A binder to this site has to satisfy two kinds of surface at once: an acidic loop with exposed backbone, and neighbouring helices where hydrophobic side chains mix with polar and basic ones. The target is a DUF465 domain-containing protein from Robiginitomaculaceae, and the binder is a nanobody. All structures and outcomes here are computed predictions, untested by experiment.

Target sequence: MSDDHSSDLPNVANDEAAEPSREELEALLEKLRLEHRRVDLEIDALIETGVSDVLKIRRMKKIKLSMKDQIVYLENQLTPDIIA

Starting nanobody: QVQLVESGGGLVQAGGSLRLSCAASGSTSIIGIMGWYRQAPGKQRELVAAISRGGSTDYADSVKGRFTISRGNAKNTVYLQMNSLSVEDTAVYYCAASPGGAPKVTLEMVVPFYWGQGTQVTVSS

Folding the sequences together gives this model.
């Protein structure tokens, strides 16, 4: 579908989502890694105080796992040349 | 960058309906989950509905059966159909998005990274 000649028409190629630049991916990863670390430290602090709500700690651990999944997903977008 | 723009908010009588829209633009290929949060005056922002790229949905108990989240795949647009509205639904509603590839969504897994500016929904009695 074509093709170079349909510069004004957003027609048949419009089902594809736009890809981020490498710089965008790296910035997003940096932010996610910082947030993942912050959540990790907060979990440790709640455990250390000994008064923590077990359900709150469990919820925060699920958030941490979700952030890790996001980080791994984005790392895979950045590594086209890695010997896997 | 991903930008999210909400529309469709307004004033509605109790028992009525509204449909909110959220258009995502920019680098949208990395978005795995989109959702709607709301924040009533003096309350914390809460996630009420989420949808994955593959169409899996989940809802807060407070809106189940009344709210429906859906997606217009061609335009990276997410809708929230809100029926049987009551004054407790009055809030600023925010569209949010998360990167990732997860095919299934539950609200507890949602970690939003991108936010819209919000649209006001006011339900009068």
């Amino acid at each position: 579908m074509s093709d170079d000649h349909s510069s004004d028409l957003p027609n048949v190629a419009n089902d594809e989502a736009a890809e981020p630049s490498r710089e965008e991916l790296e910035a997003l990863l940096e932010k996610l890694r910082l947030e993942h670390r912050r959540v990790d430290l907060e979990i440790d602090a709640l455990i250390e105080t000994g008064v923590s709500d077990v359900l709150k700690i469990r919820r925060m651990k699920k958030i941490k796992l979700s952030m890790k999944d996001q980080i791994v997903y984005l790392e895979n977008q950045l590594t086209p040349d890695i010997i896997a | 960058q991903v930008q999210l723009v909400e529309s469709g908010g307004g004033l509605v009588q109790a028992g009525g309906s509204l449909r909110l829209s959220c258009a995502a633009s920019g680098s949208t290929s990395i978005i795995g989950i989109m959702g709607w949060y709301r924040q009533a005056p003096g309350k914390q922002r809460e996630l009420v509905a989420a949808i994955s790229r593959g169409g899996s949905t989940d809802y807060a108990d407070s809106v189940k059966g009344r709210f429906t989240i859906s997606r217009g795949n061609a335009k990276n647009t997410v809708y929230l159909q809100m029926n049987s509205l009551s004054v407790e639904d009055t809030a600023v509603y925010y569209c949010a998005a998360s990167p990732g590839g997860a095919p299934k969504v539950t609200l507890e897994m949602v970690v939003p990274f991108y936010w819209g500016q919000g649209t006001q929904v006011t339900v009068s009695s």

Numbering runs sequentially along each chain, without an antibody scheme. The nanobody's CDR1 lies along the target's loop and reaches the helices, while CDR3 rests on the helices. Every substitution is in the binder, and each variant is made from and compared with the running best, initially the starting design.

## Variant 1

I30 in CDR1 nestles against target P20, Y73 and L74, while S98 in CDR3 grazes target Q70. What does I30M+S98N do?

Result: The variant ranks worse and is dropped. Its placement is uncertain, so contacts cannot explain the loss, though flexible methionine may fit this hydrophobic patch less well than branched isoleucine.

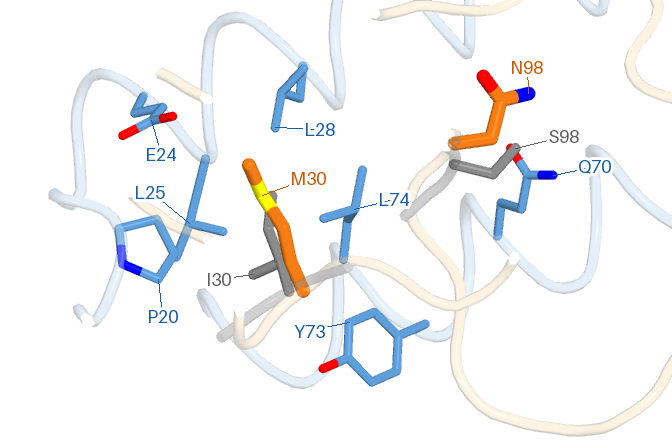
I30M+S98N near target P20, Q70, Y73 and L74, with old side chains gray, new ones orange and target residues blue. Throughout, dashed lines are the polar contacts of just the one model drawn; a bond that most other predictions lack is treated as absent in the text.

## Variant 2

S27 in CDR1 touches target P20 and hydrogen-bonds to E24; G101 in CDR3 just brushes target Y73. How does S27T+G101D fare?

Result: It ranks about the same, and the running best stays. T27 rests on target E19 and P20 without the E24 bond, D101 makes no lasting contact, and binder P99 loses its backbone bond to target Q70. Neither bond appears essential here.

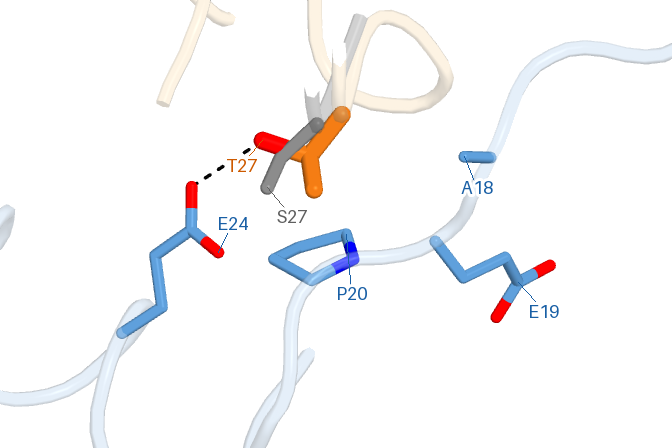
S27T beside target E19, P20 and E24.

## Variant 3

Binder S29 lies against target A17 and E19 and hydrogen-bonds to A18 and E19. In CDR3, the backbone of M109 bonds to target S66. What follows from S29Y+M109N?

Result: Predicted affinity falls sharply, and the pair is discarded. No reliable complex emerges. A rigid aromatic ring may disturb the close pairing with the loop, but M109N could also be responsible.

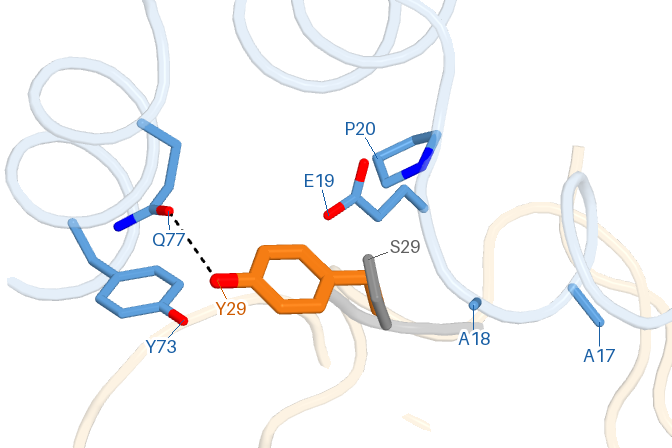
S29Y with target A17, A18 and E19.

## Variant 4

Binder S29 bonds to the target's loop through both backbone and side chain, while G101 scarcely reaches target Y73. What about S29R+G101S?

Result: Predicted affinity holds about level, and neither substitution is kept. R29 gives up the A18 bonds but forms a salt bridge with target E19 and a hydrogen bond to Q77, which plausibly compensate. S101 meets target Y73, and binder I30 loses target L74.

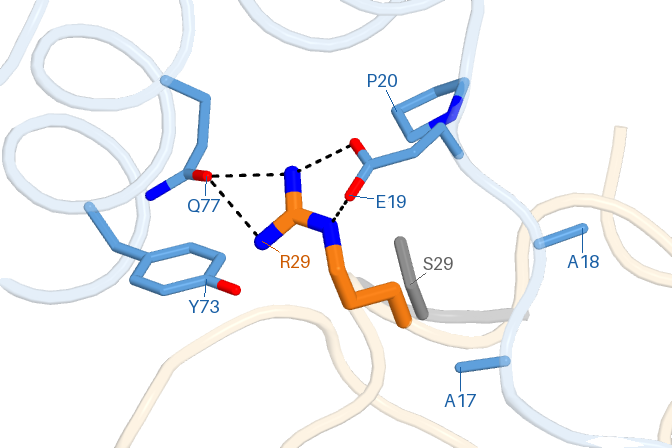
S29R among target A17, E19 and Q77.

## Variant 5

Binder S27 bonds to target E24, and I30 sits among target P20, Y73 and L74. How does S27T+I30N compare?

Result: This is expected to be a far weaker binder and is set aside, with no dependable structure to inspect. Since S27T is tolerated in variant 2, suspicion falls on I30N, which would put a polar amide into a hydrophobic patch.

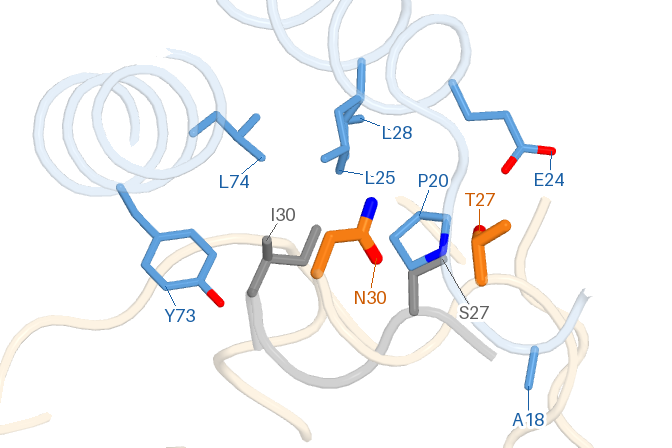
S27T+I30N near target P20, E24, Y73 and L74.

## Variant 6

In CDR3, P99 leans on target Q70 and bonds to it through the backbone, and G101 skims target Y73. What does P99V+G101P change?

Result: The ranking hardly moves, so the starting design remains. V99 preserves both Q70 interactions, suggesting that they do not need proline's ring, and P101 rests on Y73. Binder M109 gains packing against target K62 and S66, while binder I30 and E108 each lose some.

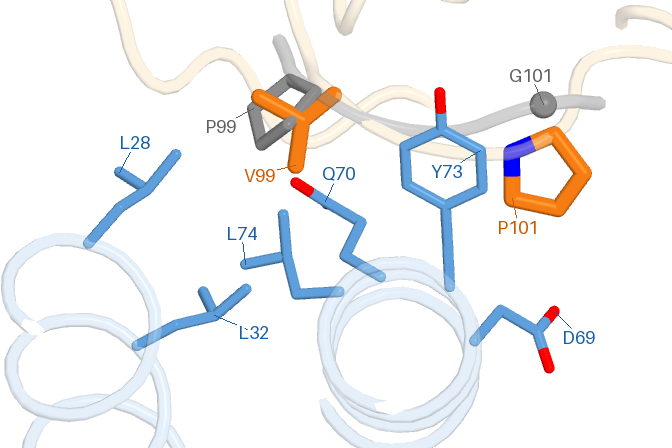
P99V+G101P beside target Q70, Y73 and L74.

## Variant 7

Binder T28 pairs backbone to backbone with target A18, and I30 contacts target P20, Y73 and L74. What is the effect of T28V+I30L?

Result: The pair is predicted to diminish binding and is not kept. L30 retains only P20, V28 hardly reaches A18, and binder S29 loses its backbone pairing with A18 and its packing against E19. Leucine's different branching may shift CDR1, although the two substitutions cannot be separated.

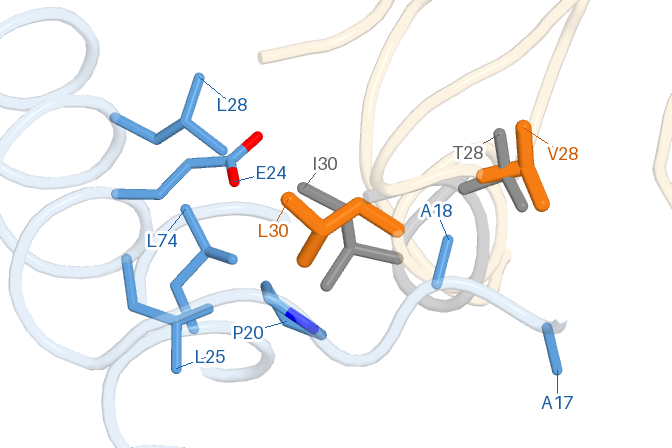
T28V+I30L with target A18, P20 and L74.

## Variant 8

Binder P99 engages target Q70, while E108, further along CDR3, lies against target K62 and forms a salt bridge with it. Where does P99S+E108W land?

Result: It ranks worse and is discarded. The binding geometry is unresolved, but tryptophan cannot supply the negative charge that K62 pairs with, and serine offers less nonpolar surface than proline or valine. Either could matter.

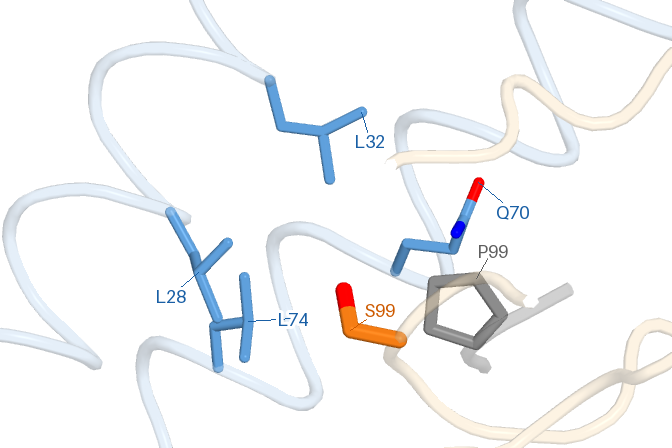
P99S near target L28, Q70 and L74.

## Variant 9

Binder S27 contacts target P20 and E24, and E108 pairs with target K62. What happens with S27K+E108Y?

Result: A large fall in predicted affinity leaves the running best unchanged. The model cannot place this variant with confidence. Tyrosine removes the charge facing K62, and lysine may be too long for position 27 despite the acidic residues nearby.

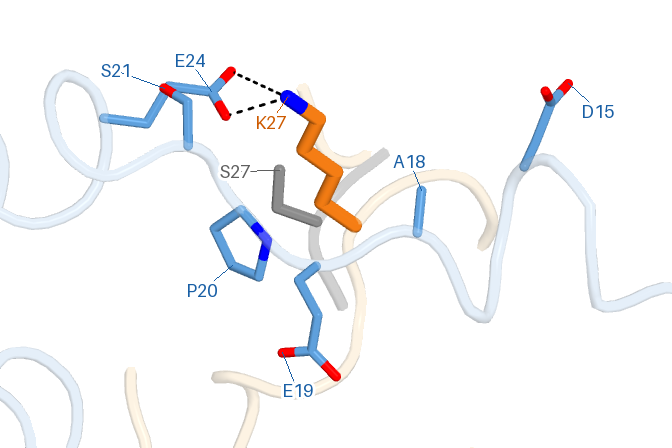
S27K beside target E19, P20 and E24.

## Variant 10

Binder T28 holds target A18 through its backbone, whereas T106 in CDR3 has no stable partner. How does T28Y+T106D perform?

Result: Predicted affinity rises, making this the running best. Y28 keeps the backbone bond and adds packing against target A17, while D106 forms a salt bridge with target K62. Binder M109 settles against K62 and S66 as E108 loses its K62 packing. A second carboxylate near the lysine plausibly helps, but the tyrosine may contribute too.

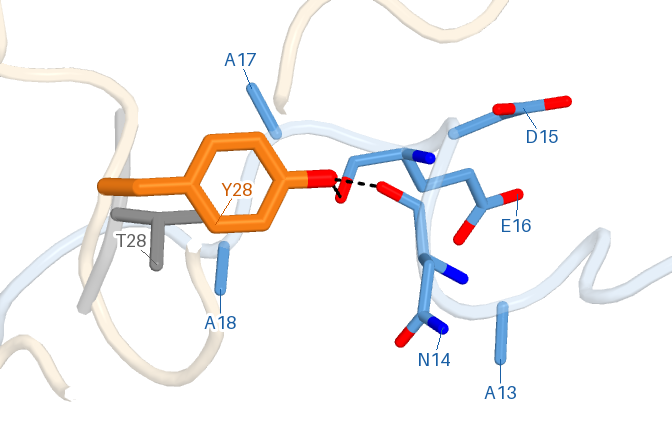
T28Y alongside target E16, A17 and A18.

## Variant 11

Binder Y28 now touches target A17 and bonds to A18, and Y114 in CDR3 grazes target L28. What does Y28T+Y114V bring?

Result: It ranks better and becomes the running best, with D106 retained. T28 keeps the backbone bond, and V114 makes no persistent contact. Binder E108 regains its K62 packing, while P99 and F113 lose contact with target L28 and K31, respectively. These contacts do not readily explain the gain, though tyrosine at 28 seems dispensable.

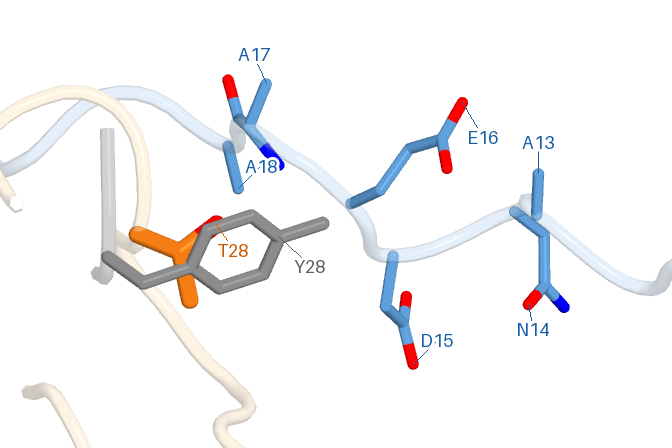
Y28T alongside target E16, A17 and A18.

## Variant 12

Binder S27 touches target P20 and E24, and S29 follows the target's loop from A17 to E19. What comes of S27R+S29Y?

Result: The variant is expected to be a much weaker binder and is dropped. It has no trustworthy docked structure. The outcome echoes variants 3 and 9, suggesting a poor fit against the loop. Size alone cannot be the problem at 29, where arginine is tolerated.

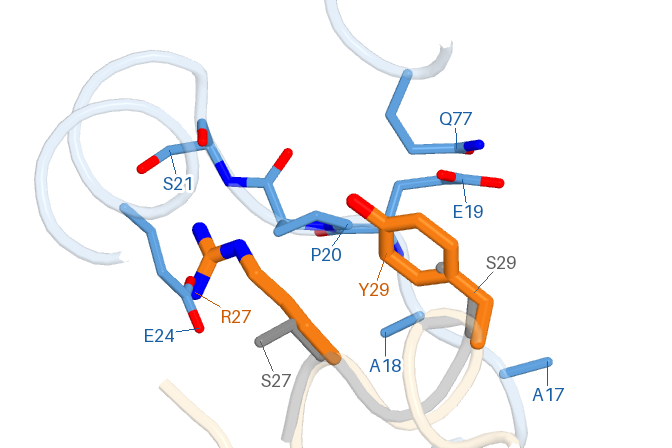
S27R+S29Y laid onto the earlier design's pose, near target A18, E19, P20 and E24.

## Variant 13

In the running best, P99 contacts target Q70, Y73 and L74, and F113 rests on target L28. How does P99V+F113Q rank?

Result: The pair is predicted to boost binding, and both substitutions carry forward. V99 touches Q70 and L74 and makes a backbone bond to Q70. Q113 keeps the L28 contact and also bonds to Q70, while binder I30 gains target L25. The level outcome with P99V in variant 6 hints that glutamine's amide matters, though that comparison involves other differences.

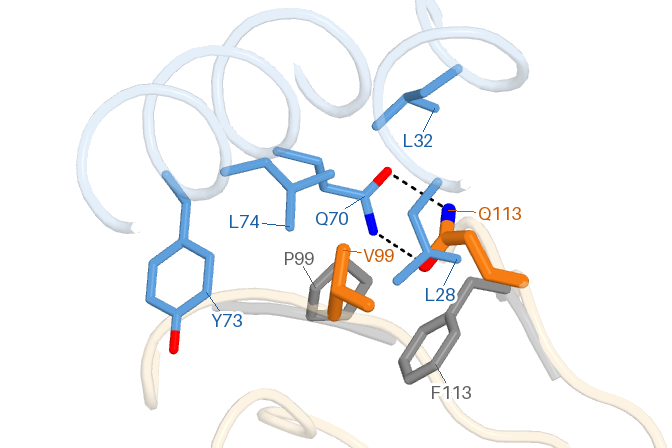
P99V+F113Q among target L28, Q70 and L74.

## Variant 14

The hydroxyl of binder S29 bonds to target A18 and E19, and G101 lightly touches target Y73. What does S29A+G101P do?

Result: Predicted affinity is essentially unchanged, and the running best stands. A29 loses the hydroxyl's bonds but keeps its backbone pairing with A18 and its packing against A17 and E19; P101 meets Y73. The hydroxyl may add little because water can satisfy the same partners.

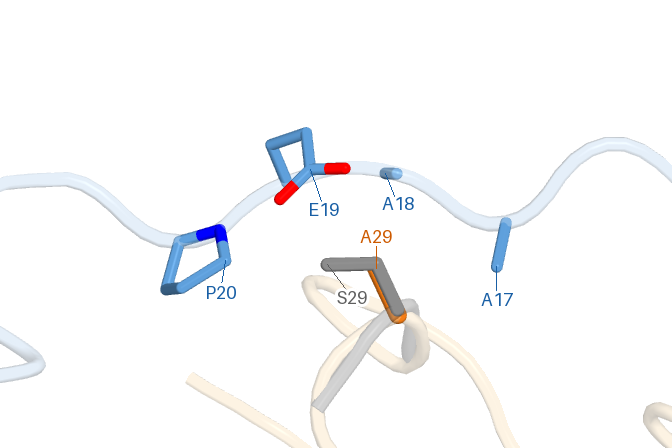
S29A with target A17, A18 and E19.

## Variant 15

Binder S27 contacts target P20 and E24. V111 in CDR3 sits against target I63 and M67, its backbone bonded to Q70. How does S27L+V111I fare?

Result: It ranks far worse and is not kept. I111 preserves valine's contacts and adds target S66. L27 still touches P20 but trades the E24 bond for backbone pairing with A18, while binder S29 loses its loop packing and a bond to A18. This suggests that leucine displaces CDR1, without clearing V111I.

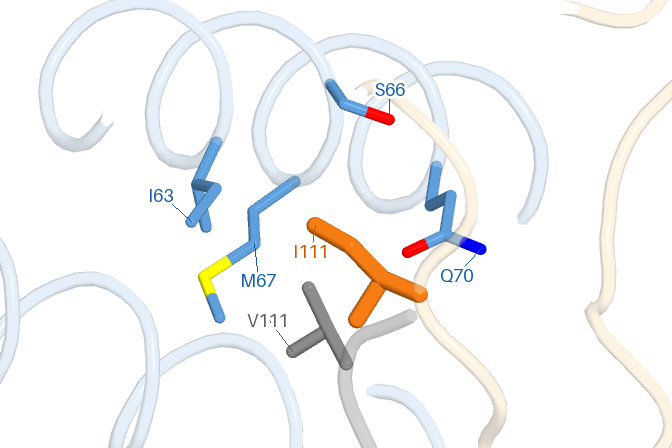
V111I near target I63, S66, M67 and Q70.

## Variant 16

Binder Q113 touches target L28 and bonds to Q70, while V114 has no regular contact. What about Q113N+V114Y?

Result: The ranking is much the same, so Q113 and V114 stay. The shorter N113 keeps the Q70 bond but loses the L28 packing, and Y114 brushes L28. Either amide seems able to serve Q70, although opposing effects could be cancelling.

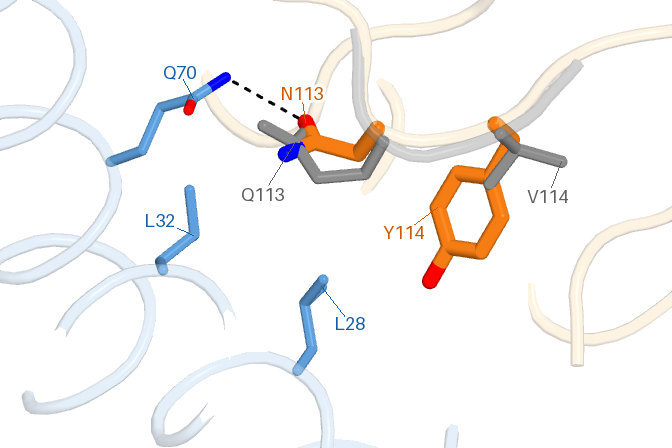
Q113N+V114Y beside target L28, L32 and Q70.

## Variant 17

In CDR3, G101 has only a glancing contact with target Y73, and P103 has no consistent partner. What is the effect of G101P+P103Q?

Result: Predicted affinity stays about level, and neither substitution is adopted. P101 lies against Y73, Q103 remains unengaged, and binder M109 loses contact with target L65. Once again, extra contact with Y73 brings no evident benefit.

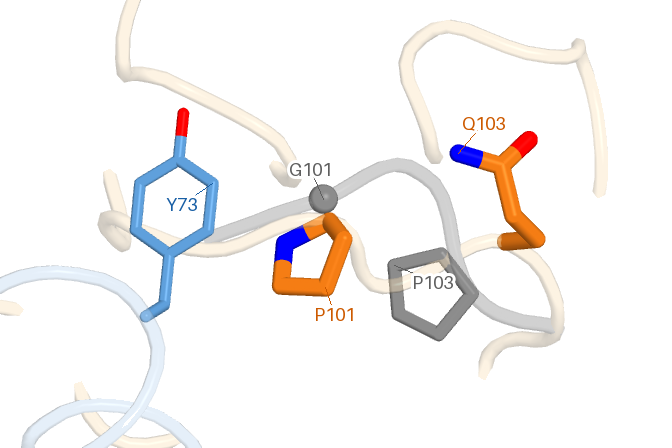
G101P+P103Q with target Y73.

## What the predictions favor

The overall best is variant 13, which carries P99V+T106D+F113Q+Y114V relative to the start. It ranks far better than the starting design, and its interface is modelled with confidence.

Final nanobody: QVQLVESGGGLVQAGGSLRLSCAASGSTSIIGIMGWYRQAPGKQRELVAAISRGGSTDYADSVKGRFTISRGNAKNTVYLQMNSLSVEDTAVYYCAASVGGAPKVDLEMVVPQVWGQGTQVTVSS

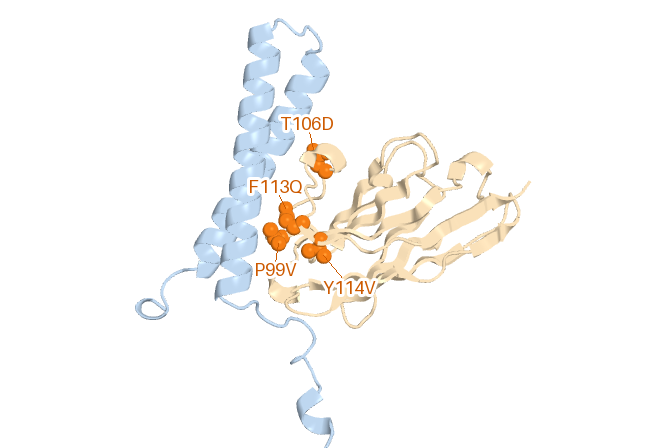
The whole final complex, with the target pale blue, the binder pale orange and side chains that differ from the start as orange spheres.

Along the target's loop, the predictions favor a CDR1 that lies close, with a small polar residue at binder position 27 and backbone pairing from 28 and 29 to target A18. Serine, alanine and arginine are all accommodated at 29. Isoleucine is preferred at 30, where it bridges target P20 and the helical residues L25 and Y73.

On the helices, the predictions favor acidic side chains at binder positions 106 and 108 around target K62, hydrophobic packing from V99, M109 and V111, and an amide at 113. That amide joins the backbones of 99 and 111 in hydrogen-bonding to target Q70. Binder position 101 is permissive.

The binder changes to avoid are large side chains at 27, tyrosine at 29, replacement of I30, and aromatics in place of E108. Each is seen only alongside another substitution, so these cautions rest on recurring patterns in the predictions.